The target is ribosomal protein L7Ae from Bacillaceae: MTASFLSFLGLAARAGRVKTGDDTVLKEMRKGSLHLVIIASDASPNTQKKFRDKSSYYHVPMLIAKDRDSLGQAIGKHSRVIVGVTDKGFANKLISMLDD

The starting nanobody, numbered sequentially along its chain: QVQLVESVGGLVQPGDSLRLSCAASGPTFSNYYMAWFRQVPGKEREFVSHILHTGSTKYADSVEGRFTISRDSAKRTVYLQMNTLAPEDTAAYYCAANNLFYDMNTGRFIYDSWGQGTLVTVSS

In silico complex, binder last:
Amino acid sequence: MTASFLSFLGLAARAGRVKTGDDTVLKEMRKGSLHLVIIASDASPNTQKKFRDKSSYYHVPMLIAKDRDSLGQAIGKHSRVIVGVTDKGFANKLISMLDD
Amino acid sequence: QVQLVESVGGLVQPGDSLRLSCAASGPTFSNYYMAWFRQVPGKEREFVSHILHTGSTKYADSVEGRFTISRDSAKRTVYLQMNTLAPEDTAAYYCAANNLFYDMNTGRFIYDSWGQGTLVTVSS
Repeated sequence: MTASFLSFLGLAARAGRVKTGDDTVLKEMRKGSLHLVIIASDASPNTQKKFRDKSSYYHVPMLIAKDRDSLGQAIGKHSRVIVGVTDKGFANKLISMLDD
Repeated sequence: QVQLVESVGGLVQPGDSLRLSCAASGPTFSNYYMAWFRQVPGKEREFVSHILHTGSTKYADSVEGRFTISRDSAKRTVYLQMNTLAPEDTAAYYCAANNLFYDMNTGRFIYDSWGQGTLVTVSS
């Protein structure tokens, strides 16, 4: 993860365009409001598989982040296993940063 | 599951152009992230280009400025325009797709669908 990616994710969080938590993120995904899902690499295998399957089914881009502490810190929290971006503009910008 | 079919490649002369296409069938195309790879027999498959659902593109250094990737969602097709071909471009070309799966730890996109490949030969 680059510093600019994590900084922009933090901006999305401060703008209220980030959701966290298993049930909350899945709810947004089912209703078509989720445009990117980010999962910590130290999430359980069951959690990673669940979200890989759901993201594939609902056609939501999925990223594997380094670990839950890095992901949580980026959005101003201690640790987070699952982060969803609910704004298409923020999600597309974050995805474009993967090429930089 | 997405099925990918590349166009017929060909035999061309150095300096020529060739356009490859890859038609997708199956689930929704508009959310698929598409790439081209190539492989010379006996060597590792290498990245050529990708196009994200956002329209963002990336190219291997060896092809940047000569090759252009594009997509047409209405036709469910991705294209690779190859200009100024050289003998070094001789390879089997594969299209690949996924519903974006990117591992930030390795810096790699993971593709779960692949075409059968099409041969492009540039005379030496």

All structures and effects on binding described here come from computation, not from experiment.

## Step 1: Position 109

The binder's Phe109, in CDR3, only grazes target Asp99. What does tyrosine in place of Phe109 do?

It is expected to help, and it enters the working design. Tyr109 hydrogen-bonds to Asp99, while binder Ser56 loses its bond to that residue and binder Leu100 gains contact with target Ile95. The likely benefit is a hydroxyl for the carboxylate with no sacrifice of the aromatic ring.

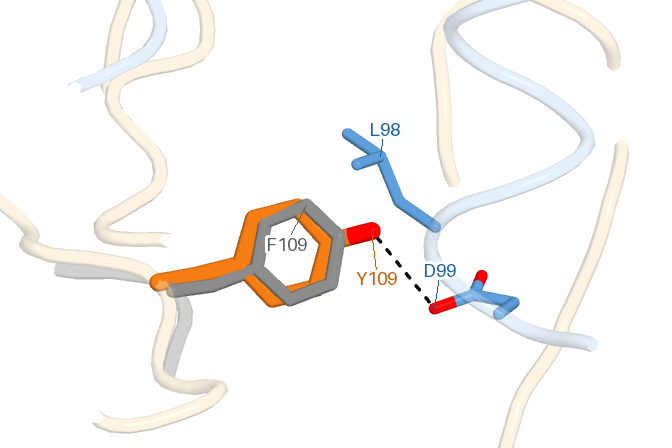
Tyrosine (orange) in place of Phe109 (gray), with target Leu98 and Asp99 (blue). In every panel, a dashed line is a polar contact in that particular model; some don't hold up in repeat predictions, and the text doesn't count them.

## Step 2: Positions 30, 31 and 54

The binder's Ser30 and Asn31 in CDR1 make no lasting contact, while Thr54 in CDR2 rests against target Asn92. What follows from aspartate in place of Ser30, tyrosine in place of Asn31 and isoleucine in place of Thr54?

Together they are expected to help, and all three are kept. Asp30 stays off the target, Tyr31 meets target His59, and Ile54 lies along the target helix at Asn92, Ile95 and Ser96. The added packing may outweigh two contacts lost elsewhere, though no single change can be credited.

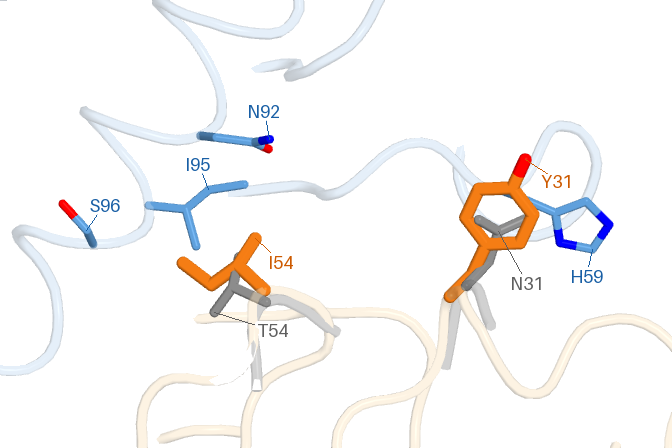
Isoleucine in place of Thr54 and tyrosine in place of Asn31, with target His59, Asn92, Ile95 and Ser96.

## Step 3: Positions 28 and 99

Binder Thr28 and Asn99 both touch target His59, and Asn99 also hydrogen-bonds to the backbone of target Val60. How does the design fare with aspartate in place of Thr28 and glycine in place of Asn99?

The pair is expected to hurt and is dropped. Asp28 adds a hydrogen bond to His59, but Gly99 loses touch with the target. Removing the asparagine's hold on this loop probably costs more than the new bond returns.

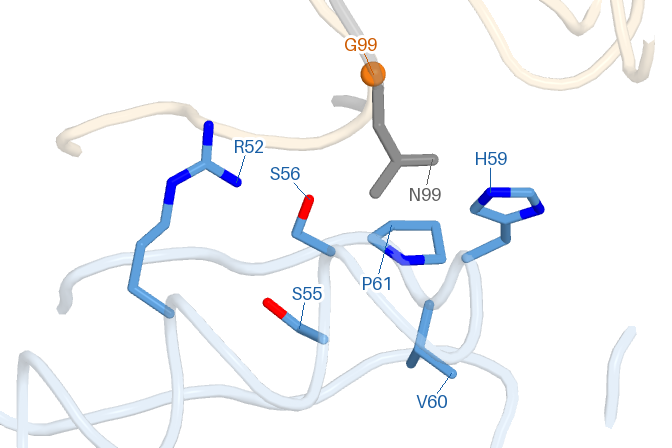
Glycine in place of Asn99, with target residues including Ser55, His59 and Val60.

## Step 4: Positions 102 and 105

In CDR3, Tyr102 pairs its backbone with target Met62 and Ile64, contacts Leu63 and Leu98, and hydrogen-bonds to Leu98's backbone. Binder Asn105 bonds to the backbone of target Ala65. What about serine in place of Tyr102 and valine in place of Asn105?

This is expected to hurt badly, and neither is kept. No reliable bound structure emerges, so new contacts are unknown. Losing both a packed ring and a hydrogen-bonding amide is a plausible cause.

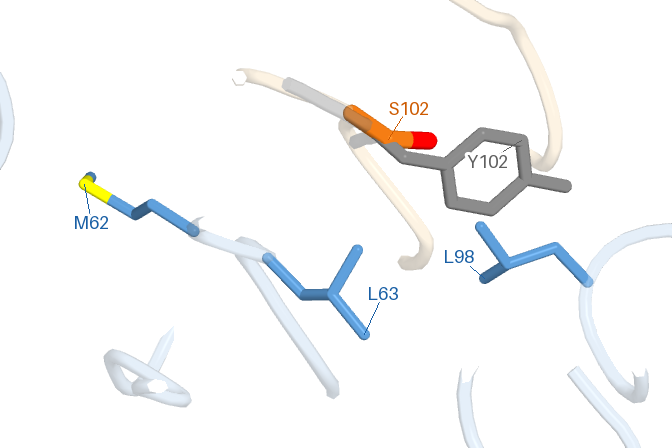
Serine in place of Tyr102, with target Met62, Leu63 and Leu98.

## Step 5: Positions 28 and 104

Binder Thr28 touches target His59. Binder Met104 sits among target Met1, Phe5, Leu63, Ile64, Ala65 and Leu98, its backbone bonded to Ile64. What comes of aspartate in place of Thr28 and phenylalanine in place of Met104?

The combination is expected to help and is carried forward. Asp28 hydrogen-bonds to His59, and Phe104 keeps all of methionine's partners except Ala65, although binder Tyr102 loses its bond to Leu98. A rigid ring may fill this hydrophobic pocket better, but neither change is tested alone.

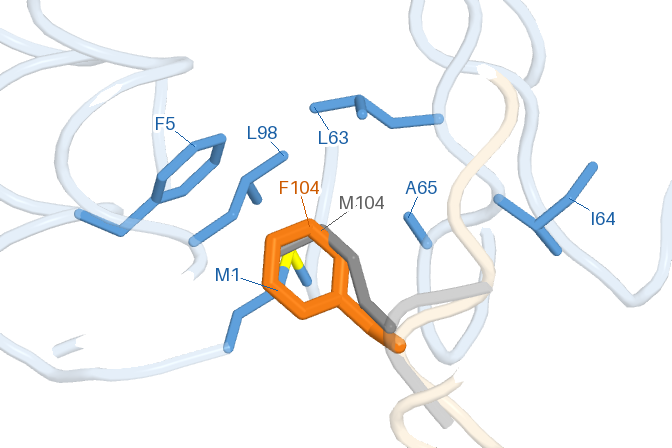
Phenylalanine in place of Met104, with target Met1, Phe5, Leu63, Ile64, Ala65 and Leu98.

## Step 6: Position 103

The binder's Asp103 contacts only target Ile64. What is the effect of glycine in place of Asp103?

It is expected to hurt greatly, so aspartate stays. The binder can no longer be placed on the target with confidence. Both neighbouring residues pair their backbones with the target strand, and glycine may leave this stretch too flexible to hold that shape.

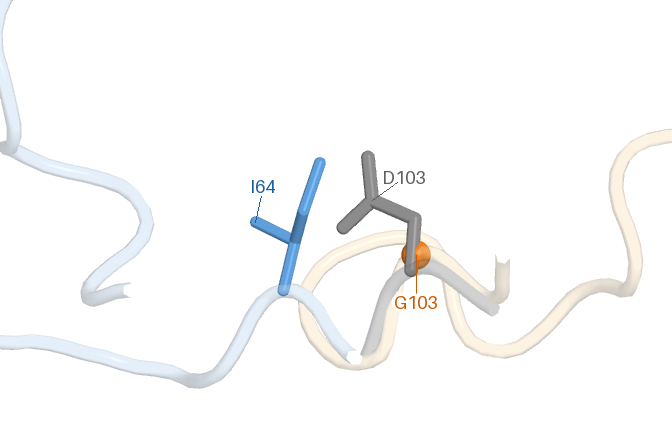
Glycine in place of Asp103, with target Ile64.

## Step 7: Position 109

Binder Tyr109 now leans on target Leu98 and hydrogen-bonds to Asp99. How does valine in place of Tyr109 compare?

Valine is expected to hurt severely and is rejected. It makes no stable contact, and binder Asp28 and Tyr31 also lose their packing against target His59. Valine is presumably too short to reach Leu98, and it has no polar group for Asp99.

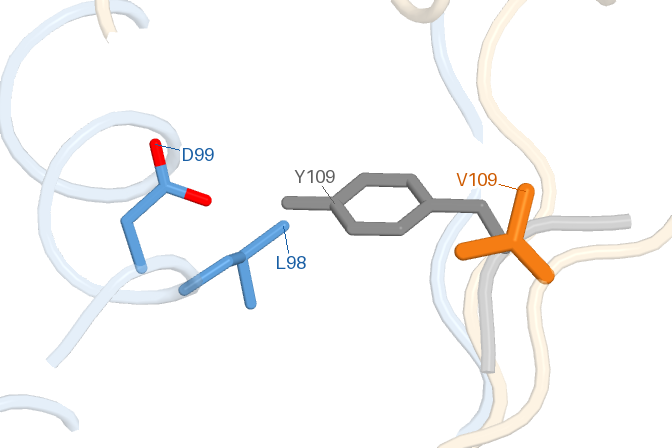
Valine in place of Tyr109, with target Leu98 and Asp99.

## Step 8: Positions 100 and 104

Binder Leu100 touches target Pro61 and Leu98 and pairs its backbone with Met62, while binder Phe104 fills the hydrophobic pocket. What happens with aspartate in place of Leu100 and isoleucine in place of Phe104?

These changes are expected to hurt a great deal and are discarded. There is no dependable model of the complex to inspect. A charge on a nonpolar surface is probably costly, and branched isoleucine may fit the pocket poorly.

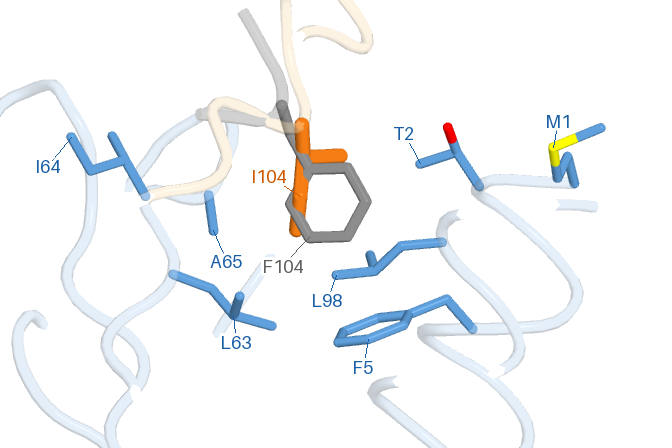
Isoleucine in place of Phe104, with target residues including Met1, Phe5, Leu63 and Leu98.

## Step 9: Positions 32 and 56

Binder Tyr32 has no lasting contact, and binder Ser56 just brushes target Asp99. What results from proline in place of Tyr32 and arginine in place of Ser56?

The pair is expected to hurt sharply, so the working design stands. Arg56 gains a salt bridge to target Asp100, plus packing and a hydrogen bond with target Ser96. Pro32 stays off the target, but binder Asp28 and Tyr31 stop packing against target His59. Proline may distort CDR1, although arginine could share the blame.

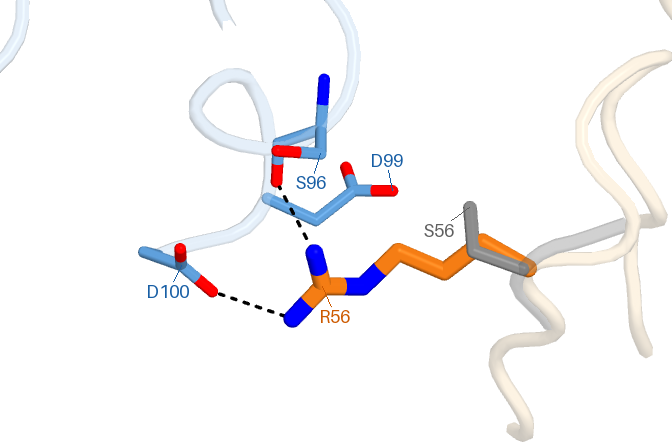
Arginine in place of binder Ser56, with target Ser96, Asp99 and Asp100.

## Step 10: Positions 99 and 109

Binder Asn99 touches target His59 and hydrogen-bonds to Arg52 and the backbones of Ser55 and Val60. Binder Tyr109 engages target Leu98 and Asp99. What do threonine in place of Asn99 and valine in place of Tyr109 do?

They are expected to hurt heavily, and both are set aside. The bound arrangement is too uncertain to read. Valine was already very damaging alone, so threonine's share is unknown.

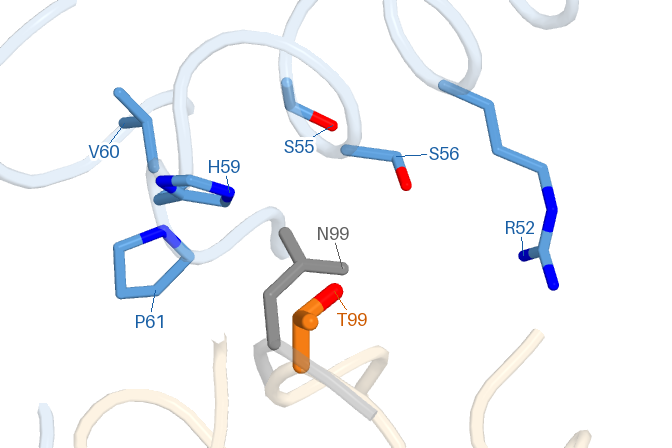
Threonine in place of Asn99, with target residues including Arg52, Ser55, His59 and Val60.

## Step 11: Position 102

Binder Tyr102 bonds to target Met62 and Ile64 through its backbone and lies against Leu63 and Leu98. What does serine in place of Tyr102 do by itself?

Serine is expected to hurt, and tyrosine remains. The backbone bonds survive, but both leucine contacts vanish, which suggests that the ring matters in its own right. The penalty is milder than in step 4, hinting that Val105 added harm there, though the working design has since changed.

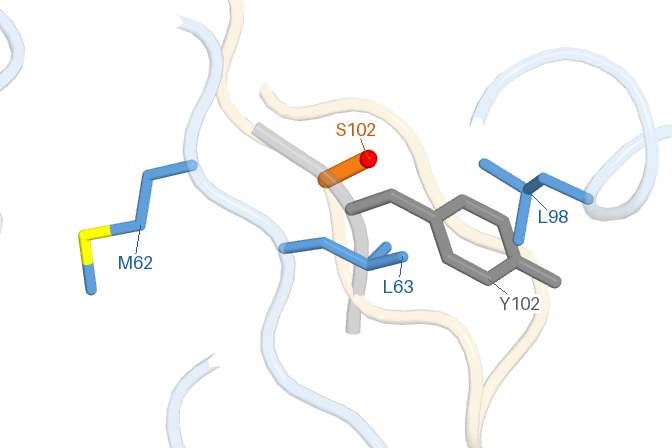
Serine in place of Tyr102, beside target Met62, Leu63 and Leu98.

## Step 12: Positions 56 and 98

Binder Ser56 hardly reaches target Asp99, and binder Asn98 only skims target Arg52. How about leucine in place of Ser56 and glycine in place of Asn98?

The two are expected to help and join the working design. Leu56 takes over the contact with target Ser96 from binder Ile54. Gly98 has no steady partner, but its neighbour Asn99 now touches the target's Ser56. Leucine's reach, glycine's freedom to let CDR3 settle, or both could be responsible.

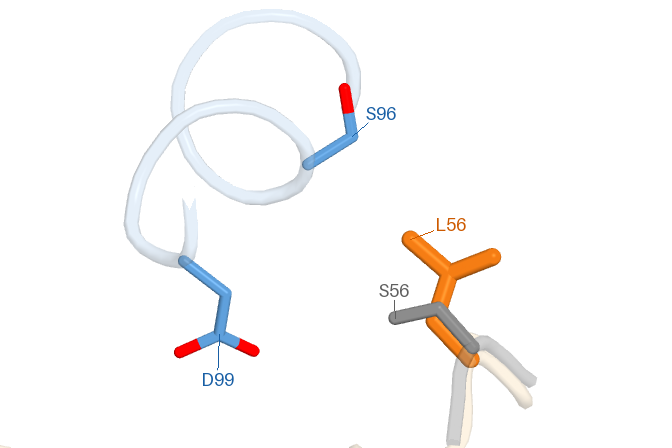
Leucine in place of binder Ser56, with target Ser96 and Asp99.

## Step 13: Positions 101 and 103

Binder Phe101 lies against target Arg52, Met62 and Ile64, and binder Asp103 also touches Ile64. What follows from leucine in place of Phe101 and serine in place of Asp103?

This is expected to make little difference, so neither is adopted. Both new residues keep the old partners, while binder Asn105 moves its hydrogen bond from target Ala65 to Ser41. Apparently neither the ring at 101 nor the charge at 103 is essential, which fits the flexibility explanation in step 6.

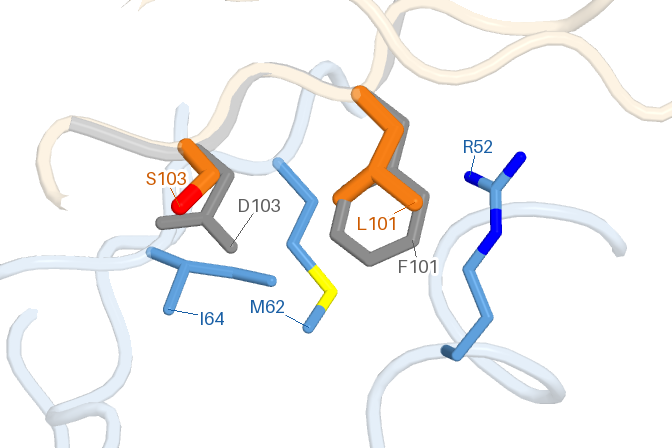
Leucine in place of Phe101 and serine in place of Asp103, with target Arg52, Met62 and Ile64.

## Step 14: Positions 101 and 109

Binder Phe101 has the same three partners, and binder Tyr109 rests on target Leu98 and Asp99, hydrogen-bonding to the latter. What happens with leucine in place of Phe101 and lysine in place of Tyr109?

Expected to hurt badly, the pair is dropped. Lys109 forms a salt bridge with Asp99 but loses the ring's packing, and Leu101 no longer touches target Arg52. Since leucine was tolerated in step 13, lysine is the likelier cause: a charge pair seems a poor substitute for a packed, hydrogen-bonded ring.

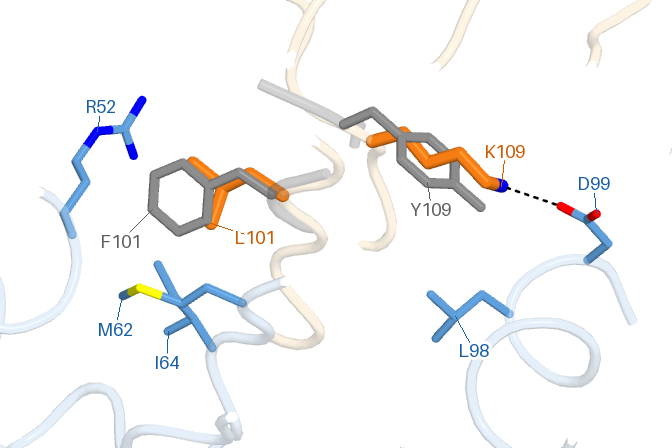
Leucine in place of Phe101 and lysine in place of Tyr109, with target Arg52, Met62, Ile64, Leu98 and Asp99.

## Step 15: Positions 52 and 104

In CDR2, Leu52 scarcely meets target Ile95, while binder Phe104 occupies the pocket around target Phe5 and Leu63. What comes of proline in place of Leu52 and glycine in place of Phe104?

Together they are expected to hurt severely, and neither is kept. Gly104 retains only the backbone bond to target Ile64. Pro52 makes no stable contact, and binder His50, Ile54 and Leu56 each lose one. An emptied pocket and a disturbed CDR2 may both contribute.

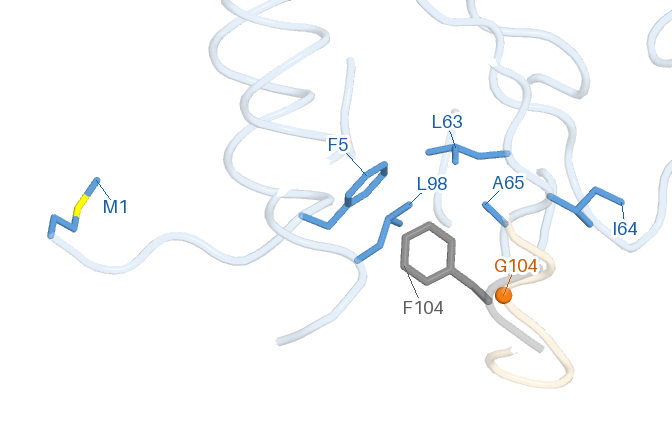
Glycine in place of Phe104, with target Met1, Phe5, Leu63, Ile64, Ala65 and Leu98.

## Step 16: Positions 33 and 101

Binder Tyr33 in CDR1 has no lasting contact, and binder Phe101 touches target Arg52, Met62 and Ile64. How does the design fare with threonine in place of Tyr33 and leucine in place of Phe101?

These changes are expected to help, and both are carried forward. Thr33 stays off the target and Leu101 keeps the same partners, so their own contacts do not explain the gain. Elsewhere, binder His53, Phe104 and Asn105 pick up target Pro61, Ala65 and Ser41, respectively, perhaps because the loops settle differently.

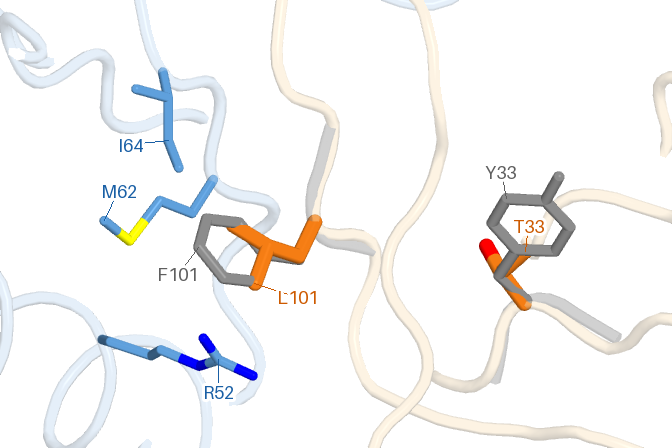
Leucine in place of Phe101 and threonine in place of Tyr33, with target Arg52, Met62 and Ile64.

## Step 17: Positions 28 and 100

Binder Asp28 touches and hydrogen-bonds to target His59. Binder Leu100 rests on target Pro61 and pairs its backbone with Met62. What do leucine in place of Asp28 and valine in place of Leu100 do?

They are expected to hurt and are left out. Leu28 touches His59 without the hydrogen bond. Val100 keeps leucine's contacts, but binder His53 loses Pro61. The missing bond or looser packing around Pro61 could explain the result.

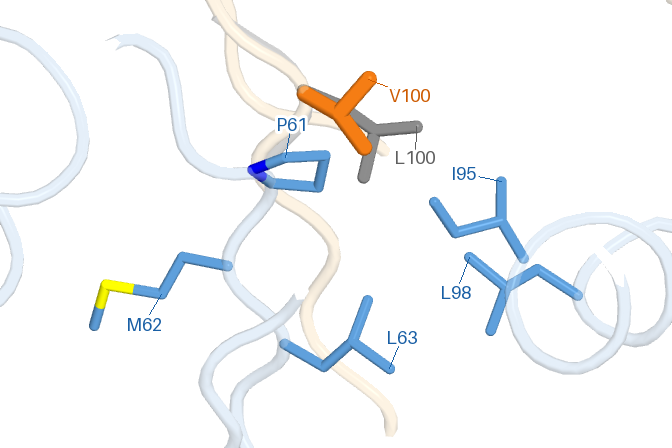
Valine in place of Leu100, with target residues including Pro61, Met62 and Leu98.

## The resulting design

The best design overall is the one from step 16: QVQLVESVGGLVQPGDSLRLSCAASGPDFDYYTMAWFRQVPGKEREFVSHILHIGLTKYADSVEGRFTISRDSAKRTVYLQMNTLAPEDTAAYYCAAGNLLYDFNTGRYIYDSWGQGTLVTVSS

It carries Asp28, Asp30, Tyr31, Thr33, Ile54, Leu56, Gly98, Leu101, Phe104 and Tyr109. Its interface is modelled with confidence, and together these changes are expected to help greatly relative to the start.

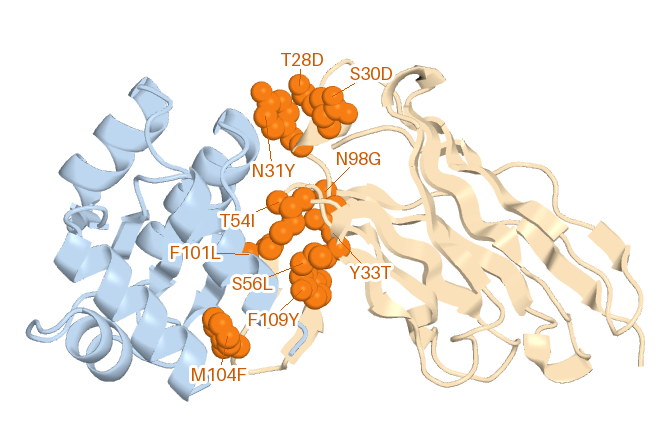
The whole final complex, with the target pale blue, the binder pale orange and side chains that differ from the start as orange spheres.

## What this target wants

The predictions favor a CDR3 whose backbone at positions 100, 102 and 104 pairs with the target strand at Met62 and Ile64. Along it they favor leucine at 100, leucine or phenylalanine at 101, tyrosine at 102, aspartate or serine at 103, and phenylalanine at 104 for the hydrophobic pocket. Tyrosine at 109 supplies both packing against target Leu98 and a hydrogen bond to target Asp99.

Around this core, the favored designs meet target His59 with binder Asp28, Tyr31 and Asn99, and cover target Ile95 and Ser96 with aliphatic side chains at 54 and 56. These preferences come from combined changes and are less certain.

The predictions disfavor glycine at 103 and small side chains at 102 or 109. Combinations with glycine at 99 or 104, aspartate at 100, or proline at 32 or 52 also fare poorly, as do those that gain a salt bridge while giving up established packing.